A glutamate, negatively charged beside a stretch of hydrophobic side chains, sits on a helical face of the target, an Hpt domain-containing protein from Salinimonas. The binder is a nanobody (VHH) of 113 residues.

Target sequence: MSDTPITFNREGALQRLMNNETLLNRILEIFFGQAETRLSDIRQDIQQGRYSDAQATTHGLKGSAGEVGAERLHRCLGDLEKALKENSAQAEELYKVAVVEYQQFSQQAR

Starting nanobody: DVQLVESGGGLVQPGGSLRLSCAASESILDIFLLAWYRQGPGEQRELVAVIIGEDSTVYADSVKGRFTISRDNAKNMVYLLMSNLRPEDTAVYYCNRGSLEPWGQGTQVTVSS

The two are predicted to dock like this:
Amino acid sequence: MSDTPITFNREGALQRLMNNETLLNRILEIFFGQAETRLSDIRQDIQQGRYSDAQATTHGLKGSAGEVGAERLHRCLGDLEKALKENSAQAEELYKVAVVEYQQFSQQAR
Amino acid sequence: DVQLVESGGGLVQPGGSLRLSCAASESILDIFLLAWYRQGPGEQRELVAVIIGEDSTVYADSVKGRFTISRDNAKNMVYLLMSNLRPEDTAVYYCNRGSLEPWGQGTQVTVSS
């Protein structure tokens, strides 16, 4: 496991899936089918002050990101989740960072 | 952290059926990937079936058409329905979240005349 998170740890994700390439591709397809809706819901909830709802969605997306090897996105979503739990004003900026990391992951994994 | 406990194994004849259960210590509603693995005598652990999200499933070629994975979010359970069992299905079966340690005790399935 790398000490520094990277955008897409394909090898780590494959190892967790017993080197099944077809399964990894299927999991990535499902991840991308859900992720943009979840990010949109998080944004809307932050904008409406619904930090508890945003936190719950962020928690789920964070778990999925870890499973698909999106290490930088996983870290960013962890930071965002913490900010949401604390009702921190940093949540909006951390959301923007997460969107950037999602886009970088999408570019590498699609 | 979610603990997953396997049960439902046993001795069954070739051609028989068995349903394995995996009980979770907490809600599985937001768990993205749940899977069954197995390890036969002297073999490495191998992936058997995966459920992704609510109802997307993937199976190893050796069990496709015979095994069915499902999840019950209300009961926090994952199931593996095994039918038309063969001696080569003999193994300890494990439930896990994408091959993450620690592994449970597993549940032994033995298919023998």

All structures here are predicted, and every verdict on binding comes from scoring their interfaces, not from measurement. Residues are numbered sequentially along each chain, not by an antibody scheme. Each variant makes swaps in the parent sequence, the best nanobody so far.

The first variant combines F32Y in binding loop CDR1 with I52V in CDR2. The starting nanobody is not reliably placed on the target, so its residues have no assignable contacts. The prediction puts the two designs about level, and the parent sequence stays. With a hydroxyl added and a methyl group removed, the placement is still uncertain.

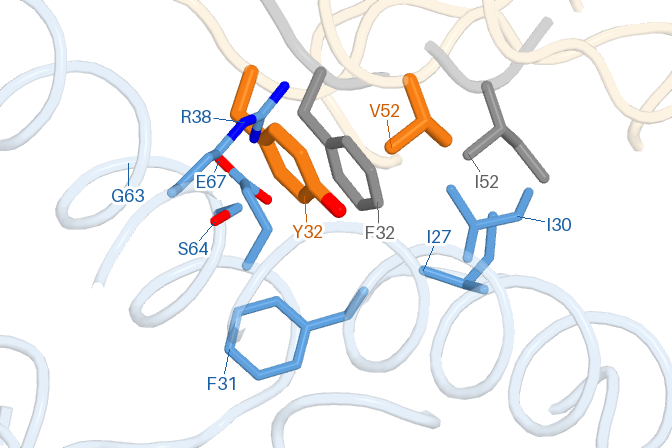
F32Y and I52V near target I27, I30, F31 and E67, with old side chains gray, new ones orange and target residues blue. Throughout, dashed lines are the polar contacts of just the one model drawn; some don't hold up in repeat predictions, and the text doesn't count them.

L33A shortens a CDR1 leucine whose partners are unknown. This variant is inferior by the score. Lost hydrophobic surface may be the cause, but there is no dependable complex in which to check.

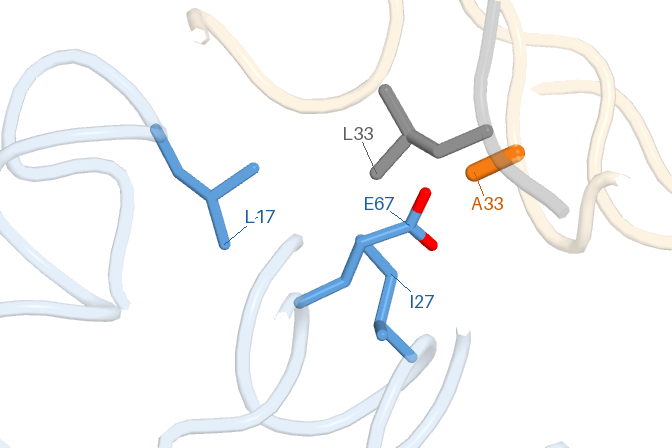
L33A beside target L17, I27 and E67.

F32P and L33I change neighbouring CDR1 residues, neither with established contacts. The pair comes out behind in the prediction, and its docking stays unresolved. Proline removes an aromatic ring and a backbone NH, while isoleucine moves a branch point; this variant alone cannot separate their effects.

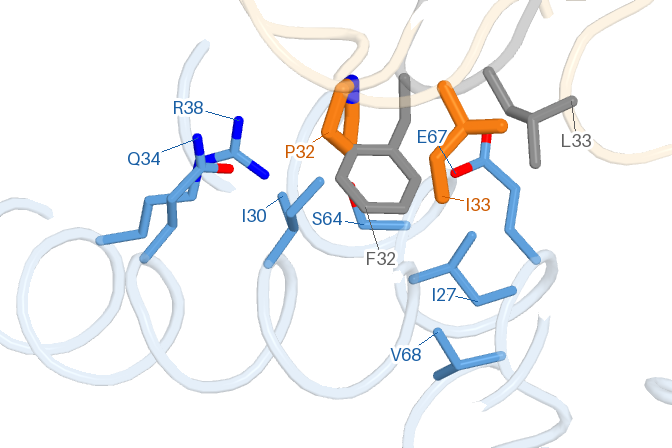
F32P and L33I with target I27, I30, S64, E67 and V68.

S56D puts a negative charge in CDR2, replacing a serine with no known partner. By the model, the variant is less likely to bind. No trustworthy contacts emerge to explain why.

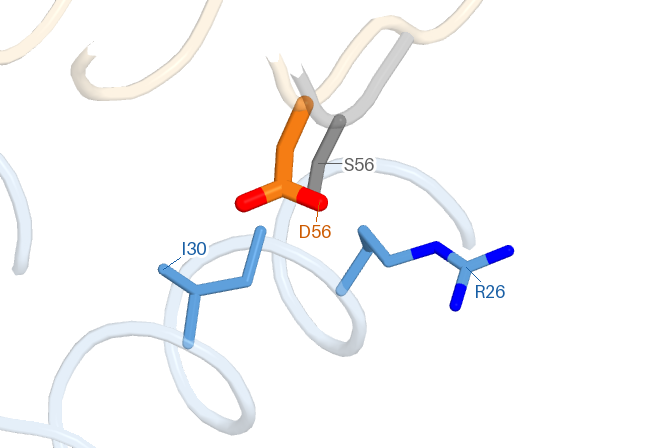
S56D near target R26 and I30.

L33R and S56R bring arginine to both of these unplaced positions. The score favors the parent sequence. The long, charged side chains produce no settled complex, and either could be responsible.

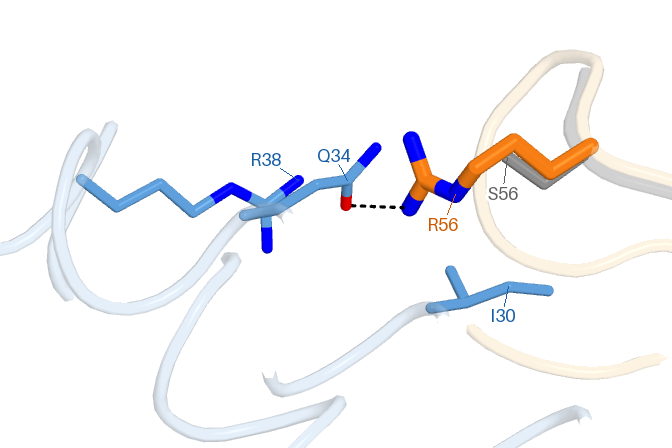
S56R near target I30, Q34 and R38, with the old binder laid onto the new pose.

I52L and S56E reshape one CDR2 side chain and make another acidic, again without known starting contacts. The variant falls behind in the prediction. Its placement is unreliable, so the cause is unclear, although every charge tried at binder position 56 has accompanied a decline.

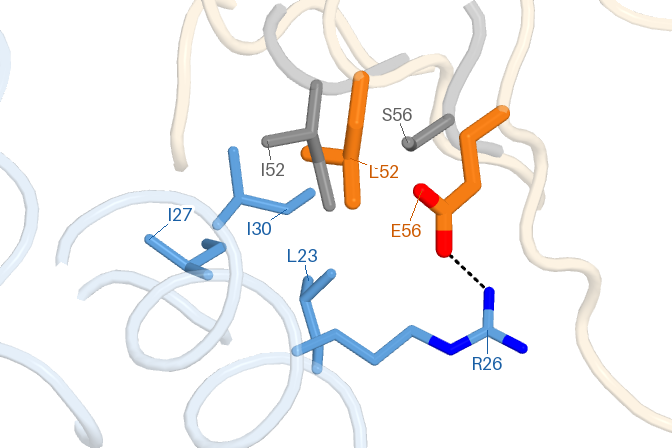
I52L and S56E with target L23, R26, I27 and I30.

L33G removes the side chain of the CDR1 leucine, whose contacts remain undefined. The result is inferior by the score. The nanobody is still not firmly located; as with alanine, lost bulk may matter, and glycine may also loosen the loop.

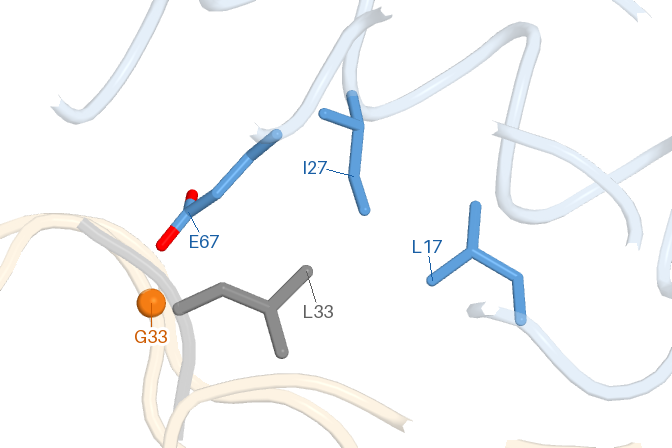
L33G beside target L17, I27 and E67.

L33I, now alone, exchanges the same leucine for its isomer. The variant comes out far ahead in the prediction and becomes the parent sequence. The nanobody now takes a well-defined position, with its I33 resting against target L17 and I27 and hydrogen bonding through its backbone to target E67. Since size and hydrophobicity hardly change, shape is the likely reason: branching next to the backbone may fit this surface or steady CDR1. The comparison also points to F32P as the liability in the earlier pair.

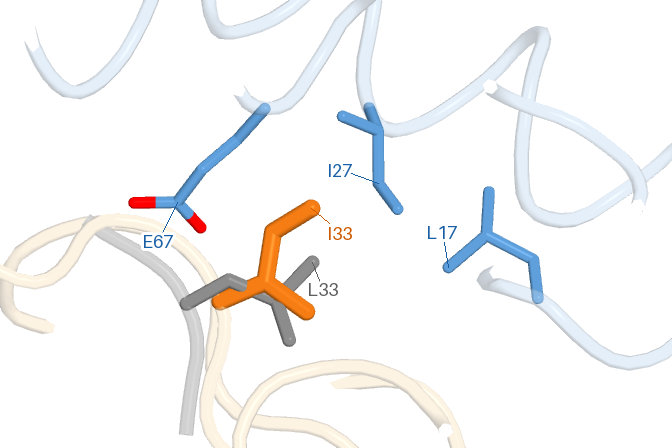
L33I beside target L17, I27 and E67.

I33L reverses that swap, together with R97L in CDR3. Binder I33 touches target L17, I27 and E67, and binder R97 forms a salt bridge with that glutamate. By the model, this variant is far less likely to bind. L33 meets target I27 and E67 but misses L17, and L97 only grazes E67. Binder F32 and S99 lose hydrogen bonds, although F32 gains packing on target E67 and binder W103 on target M18. Both the reversal and the lost charge pair plausibly contribute.

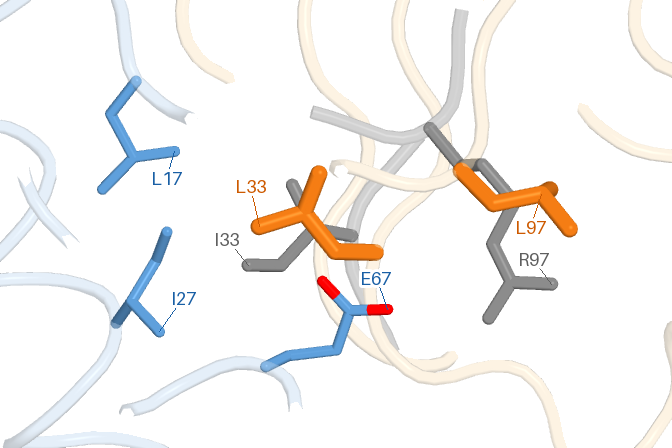
I33L and R97L with target L17, I27 and E67.

F32V replaces a phenylalanine that lies against target I27, I30, F31, S64 and V68, with a backbone hydrogen bond to E67. The variant is far inferior by the score. The complex is no longer dependable, probably because valine is too small to cover the surface under the ring.

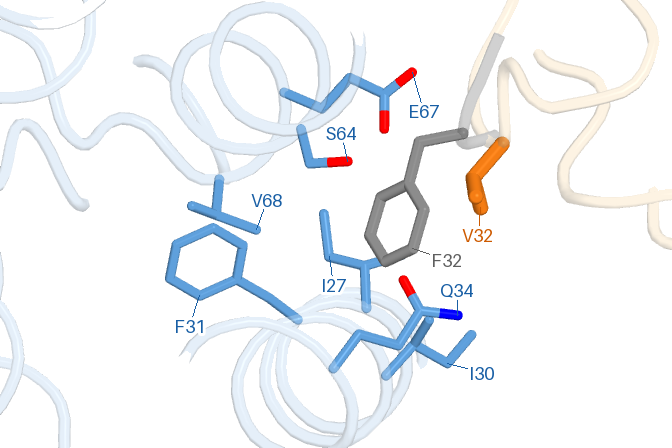
F32V among target I27, I30, F31, S64, E67 and V68.

G98N adds a side chain to a CDR3 glycine that only brushes target R16. It comes out ahead in the prediction and is carried forward. N98 leans on target R16 and hydrogen bonds to the backbone of target E67. Binder I33 trades packing on target L17 for E67, and binder S99 gains packing on target R16 while giving up its earlier hydrogen bonds to the Q15 and R16 backbone. The amide seems to supply a polar anchor worth these exchanges.

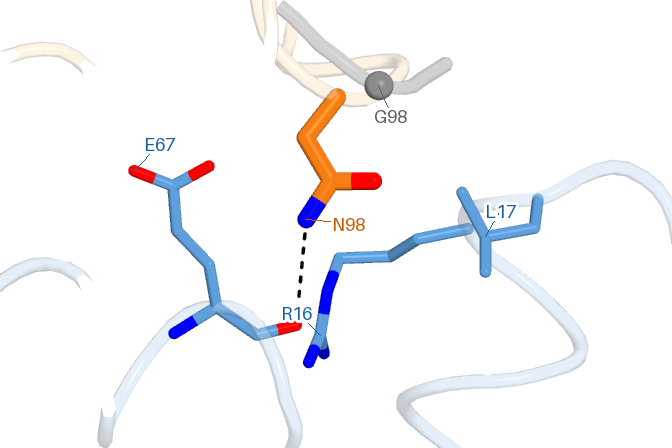
G98N with target R16, L17 and E67.

I31R alters a CDR1 isoleucine in only marginal contact with target E67. The prediction places the variant far behind, with no reliable docking. A nearby glutamate is evidently not enough to make arginine useful. The isoleucine may support the loop's shape, but its target contacts do not explain the loss.

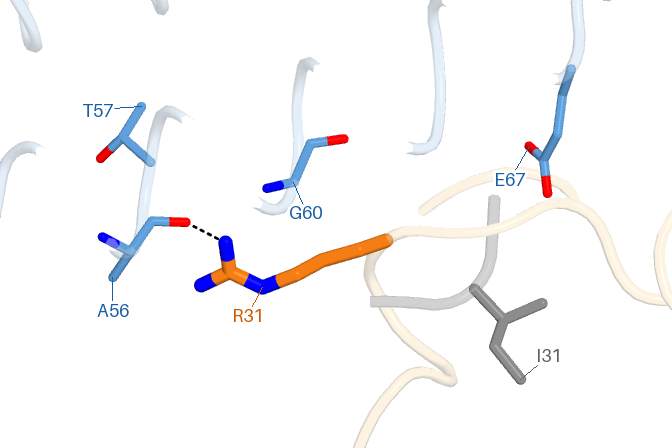
I31R near target A56, T57, G60 and E67.

V50L lengthens a CDR2 valine that rests on target L23. The model rates this variant as much less likely to bind. Leucine still reaches L23, but binder F32 loses its backbone hydrogen bond to target E67 and its contact with target V68. The extra bulk may shift the nanobody enough to disturb CDR1.

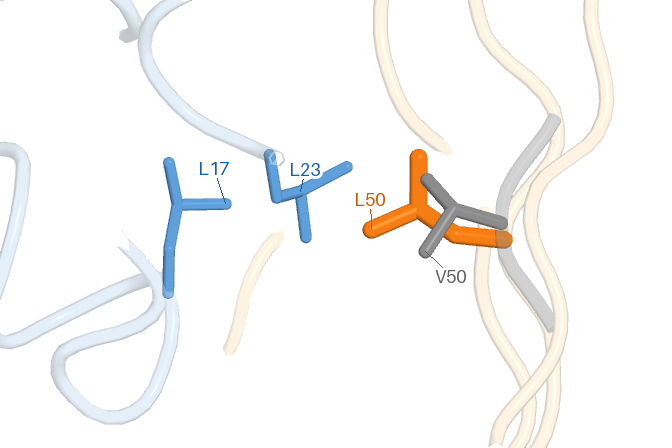
V50L beside target L17 and L23.

I52Y places an aromatic ring where the binder's isoleucine meets target I27 and I30. By the score, the result is far inferior. Tyrosine keeps those partners and adds target L23 and R26, yet binder V50 leaves L23, binder S56 leaves I30, and binder S99 loses a hydrogen bond to the backbone of target R16. The ring appears to win its contacts by displacing other parts of the nanobody.

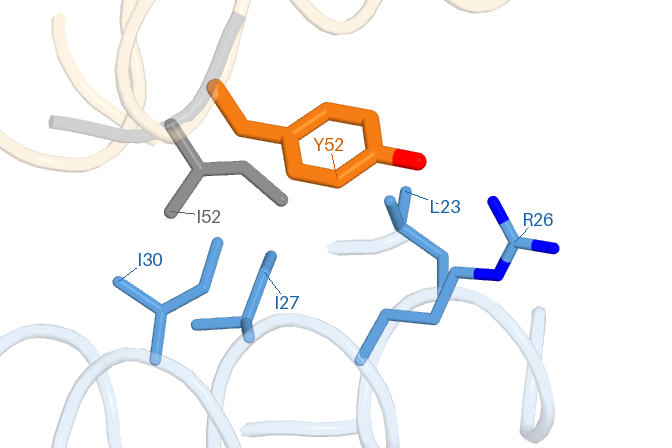
I52Y with target L23, R26, I27 and I30.

S99N and L100R change CDR3 together. Binder S99 lies against target R16 and hydrogen bonds to its backbone, whereas L100 has no consistent partner. The variant is superior by the score, and both swaps enter the parent sequence. N99 keeps the serine's interactions, and R100 forms a salt bridge with target E67 despite lying near the positive target R16. That glutamate also gains a hydrogen bond from binder N98 and packing from F32, while losing its bonds to the F32 and I33 backbone; F32 also leaves target V68. The new charge pair is a plausible cause, though neither swap is tested alone.

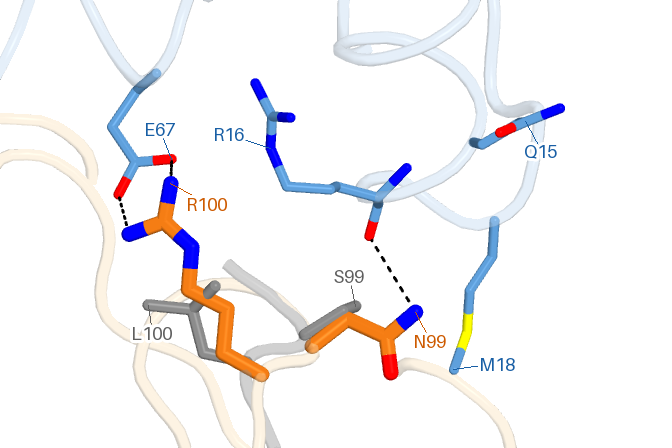
S99N and L100R with target Q15, R16, M18 and E67.

F32Y adds a hydroxyl to the ring that now contacts target I27, I30, F31, S64 and E67. The score is essentially unchanged, and the parent sequence keeps phenylalanine. Tyrosine retains most of the packing and hydrogen bonds to the backbone of target I27 and F31. Binder N98 gains contact with target R16, while N99 loses its hydrogen bond there. The preserved ring probably explains the tolerance, with the polar changes roughly cancelling.

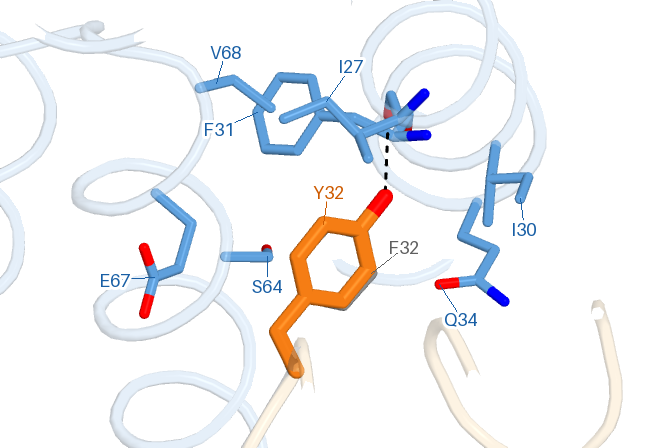
F32Y among target I27, I30, F31, S64 and E67.

F32I and N98I replace that same ring and the asparagine that touches and hydrogen bonds to target E67. This variant comes out far behind in the prediction and has no credible placement. Aromatic packing and a polar anchor disappear together, so the loss cannot be assigned to either.

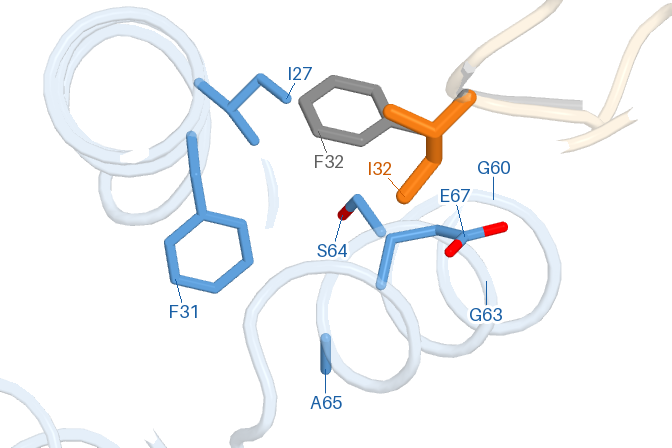
F32I near target I27, F31, S64 and E67, with the variant laid onto the earlier design's pose.

F32L substitutes leucine for the ring spanning target I27, I30, F31, S64 and E67. Binding is far less likely, by the model. Of these partners, leucine keeps only S64. Binder D30 leaves target H59, S56 trades target I30 for a hydrogen bond to target R26, and binder R97 gains a salt bridge with target E67. Hydrophobicity alone seems insufficient where a broad, flat ring can bridge the helices.

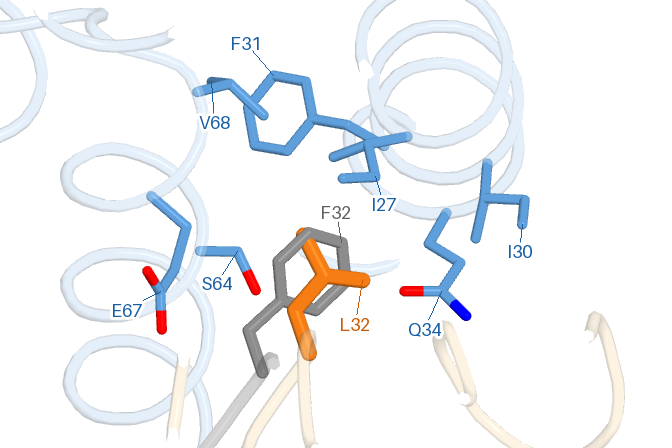
F32L among target I27, I30, F31, S64 and E67.

N99R replaces the CDR3 asparagine that sits against target R16 and bonds to its backbone. The variant is inferior by the score. Arginine instead hydrogen bonds to the backbone of target Q15 and contacts target M18. It may be too long for the original interaction, and its charge may be unwelcome near target R16 and binder R100.

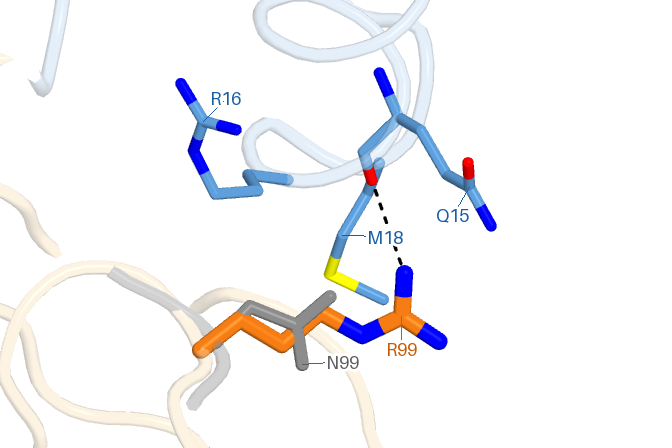
N99R with target Q15, R16 and M18.

The best design overall carries L33I, G98N, S99N and L100R. It comes out far ahead of the start in the prediction, with a confidently modelled interface.

Final nanobody: DVQLVESGGGLVQPGGSLRLSCAASESILDIFILAWYRQGPGEQRELVAVIIGEDSTVYADSVKGRFTISRDNAKNMVYLLMSNLRPEDTAVYYCNRNNREPWGQGTQVTVSS

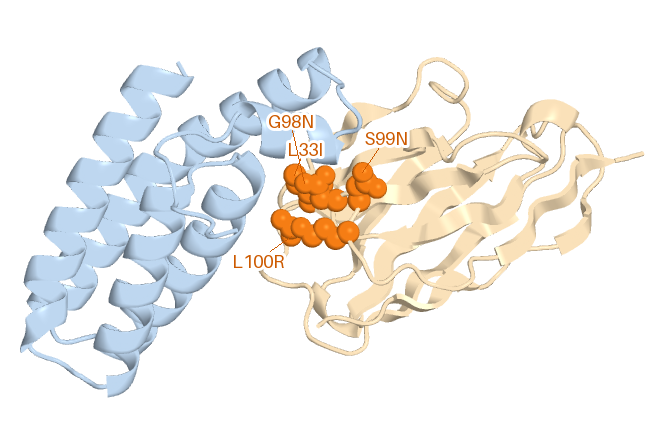
The whole final complex, with the target pale blue, the binder pale orange and side chains that differ from the start as orange spheres.

The predictions favor a binder that covers the target's hydrophobic helical surface with closely fitted side chains. Binder position 32 needs an aromatic ring, phenylalanine or tyrosine, across target I27, I30, F31 and S64. Position 33 does best with isoleucine, against target I27 and E67. In CDR2, the compact V50 and I52 suit target L23, I27 and I30, supported by binder S56 and V58. Binder D30 on target H59 and G60, and framework Y37 on target M18, extend the footprint, though neither is varied.

Around target E67 and R16, the predictions favor polar CDR3 residues: asparagine at 98 to hydrogen bond with the glutamate, a short polar side chain at 99 for the R16 backbone, and arginine at 100 for a salt bridge, supported only in combination with N99.

They disfavor non-aromatic residues at binder position 32, leucine or very small residues at 33, added bulk at 50 or 52, and arginine at 31 or 99. Charges at 56 also fare poorly, although they are tried only before the nanobody has a defined placement. In these models, a new contact is worth little if it costs the fit of the surrounding loops.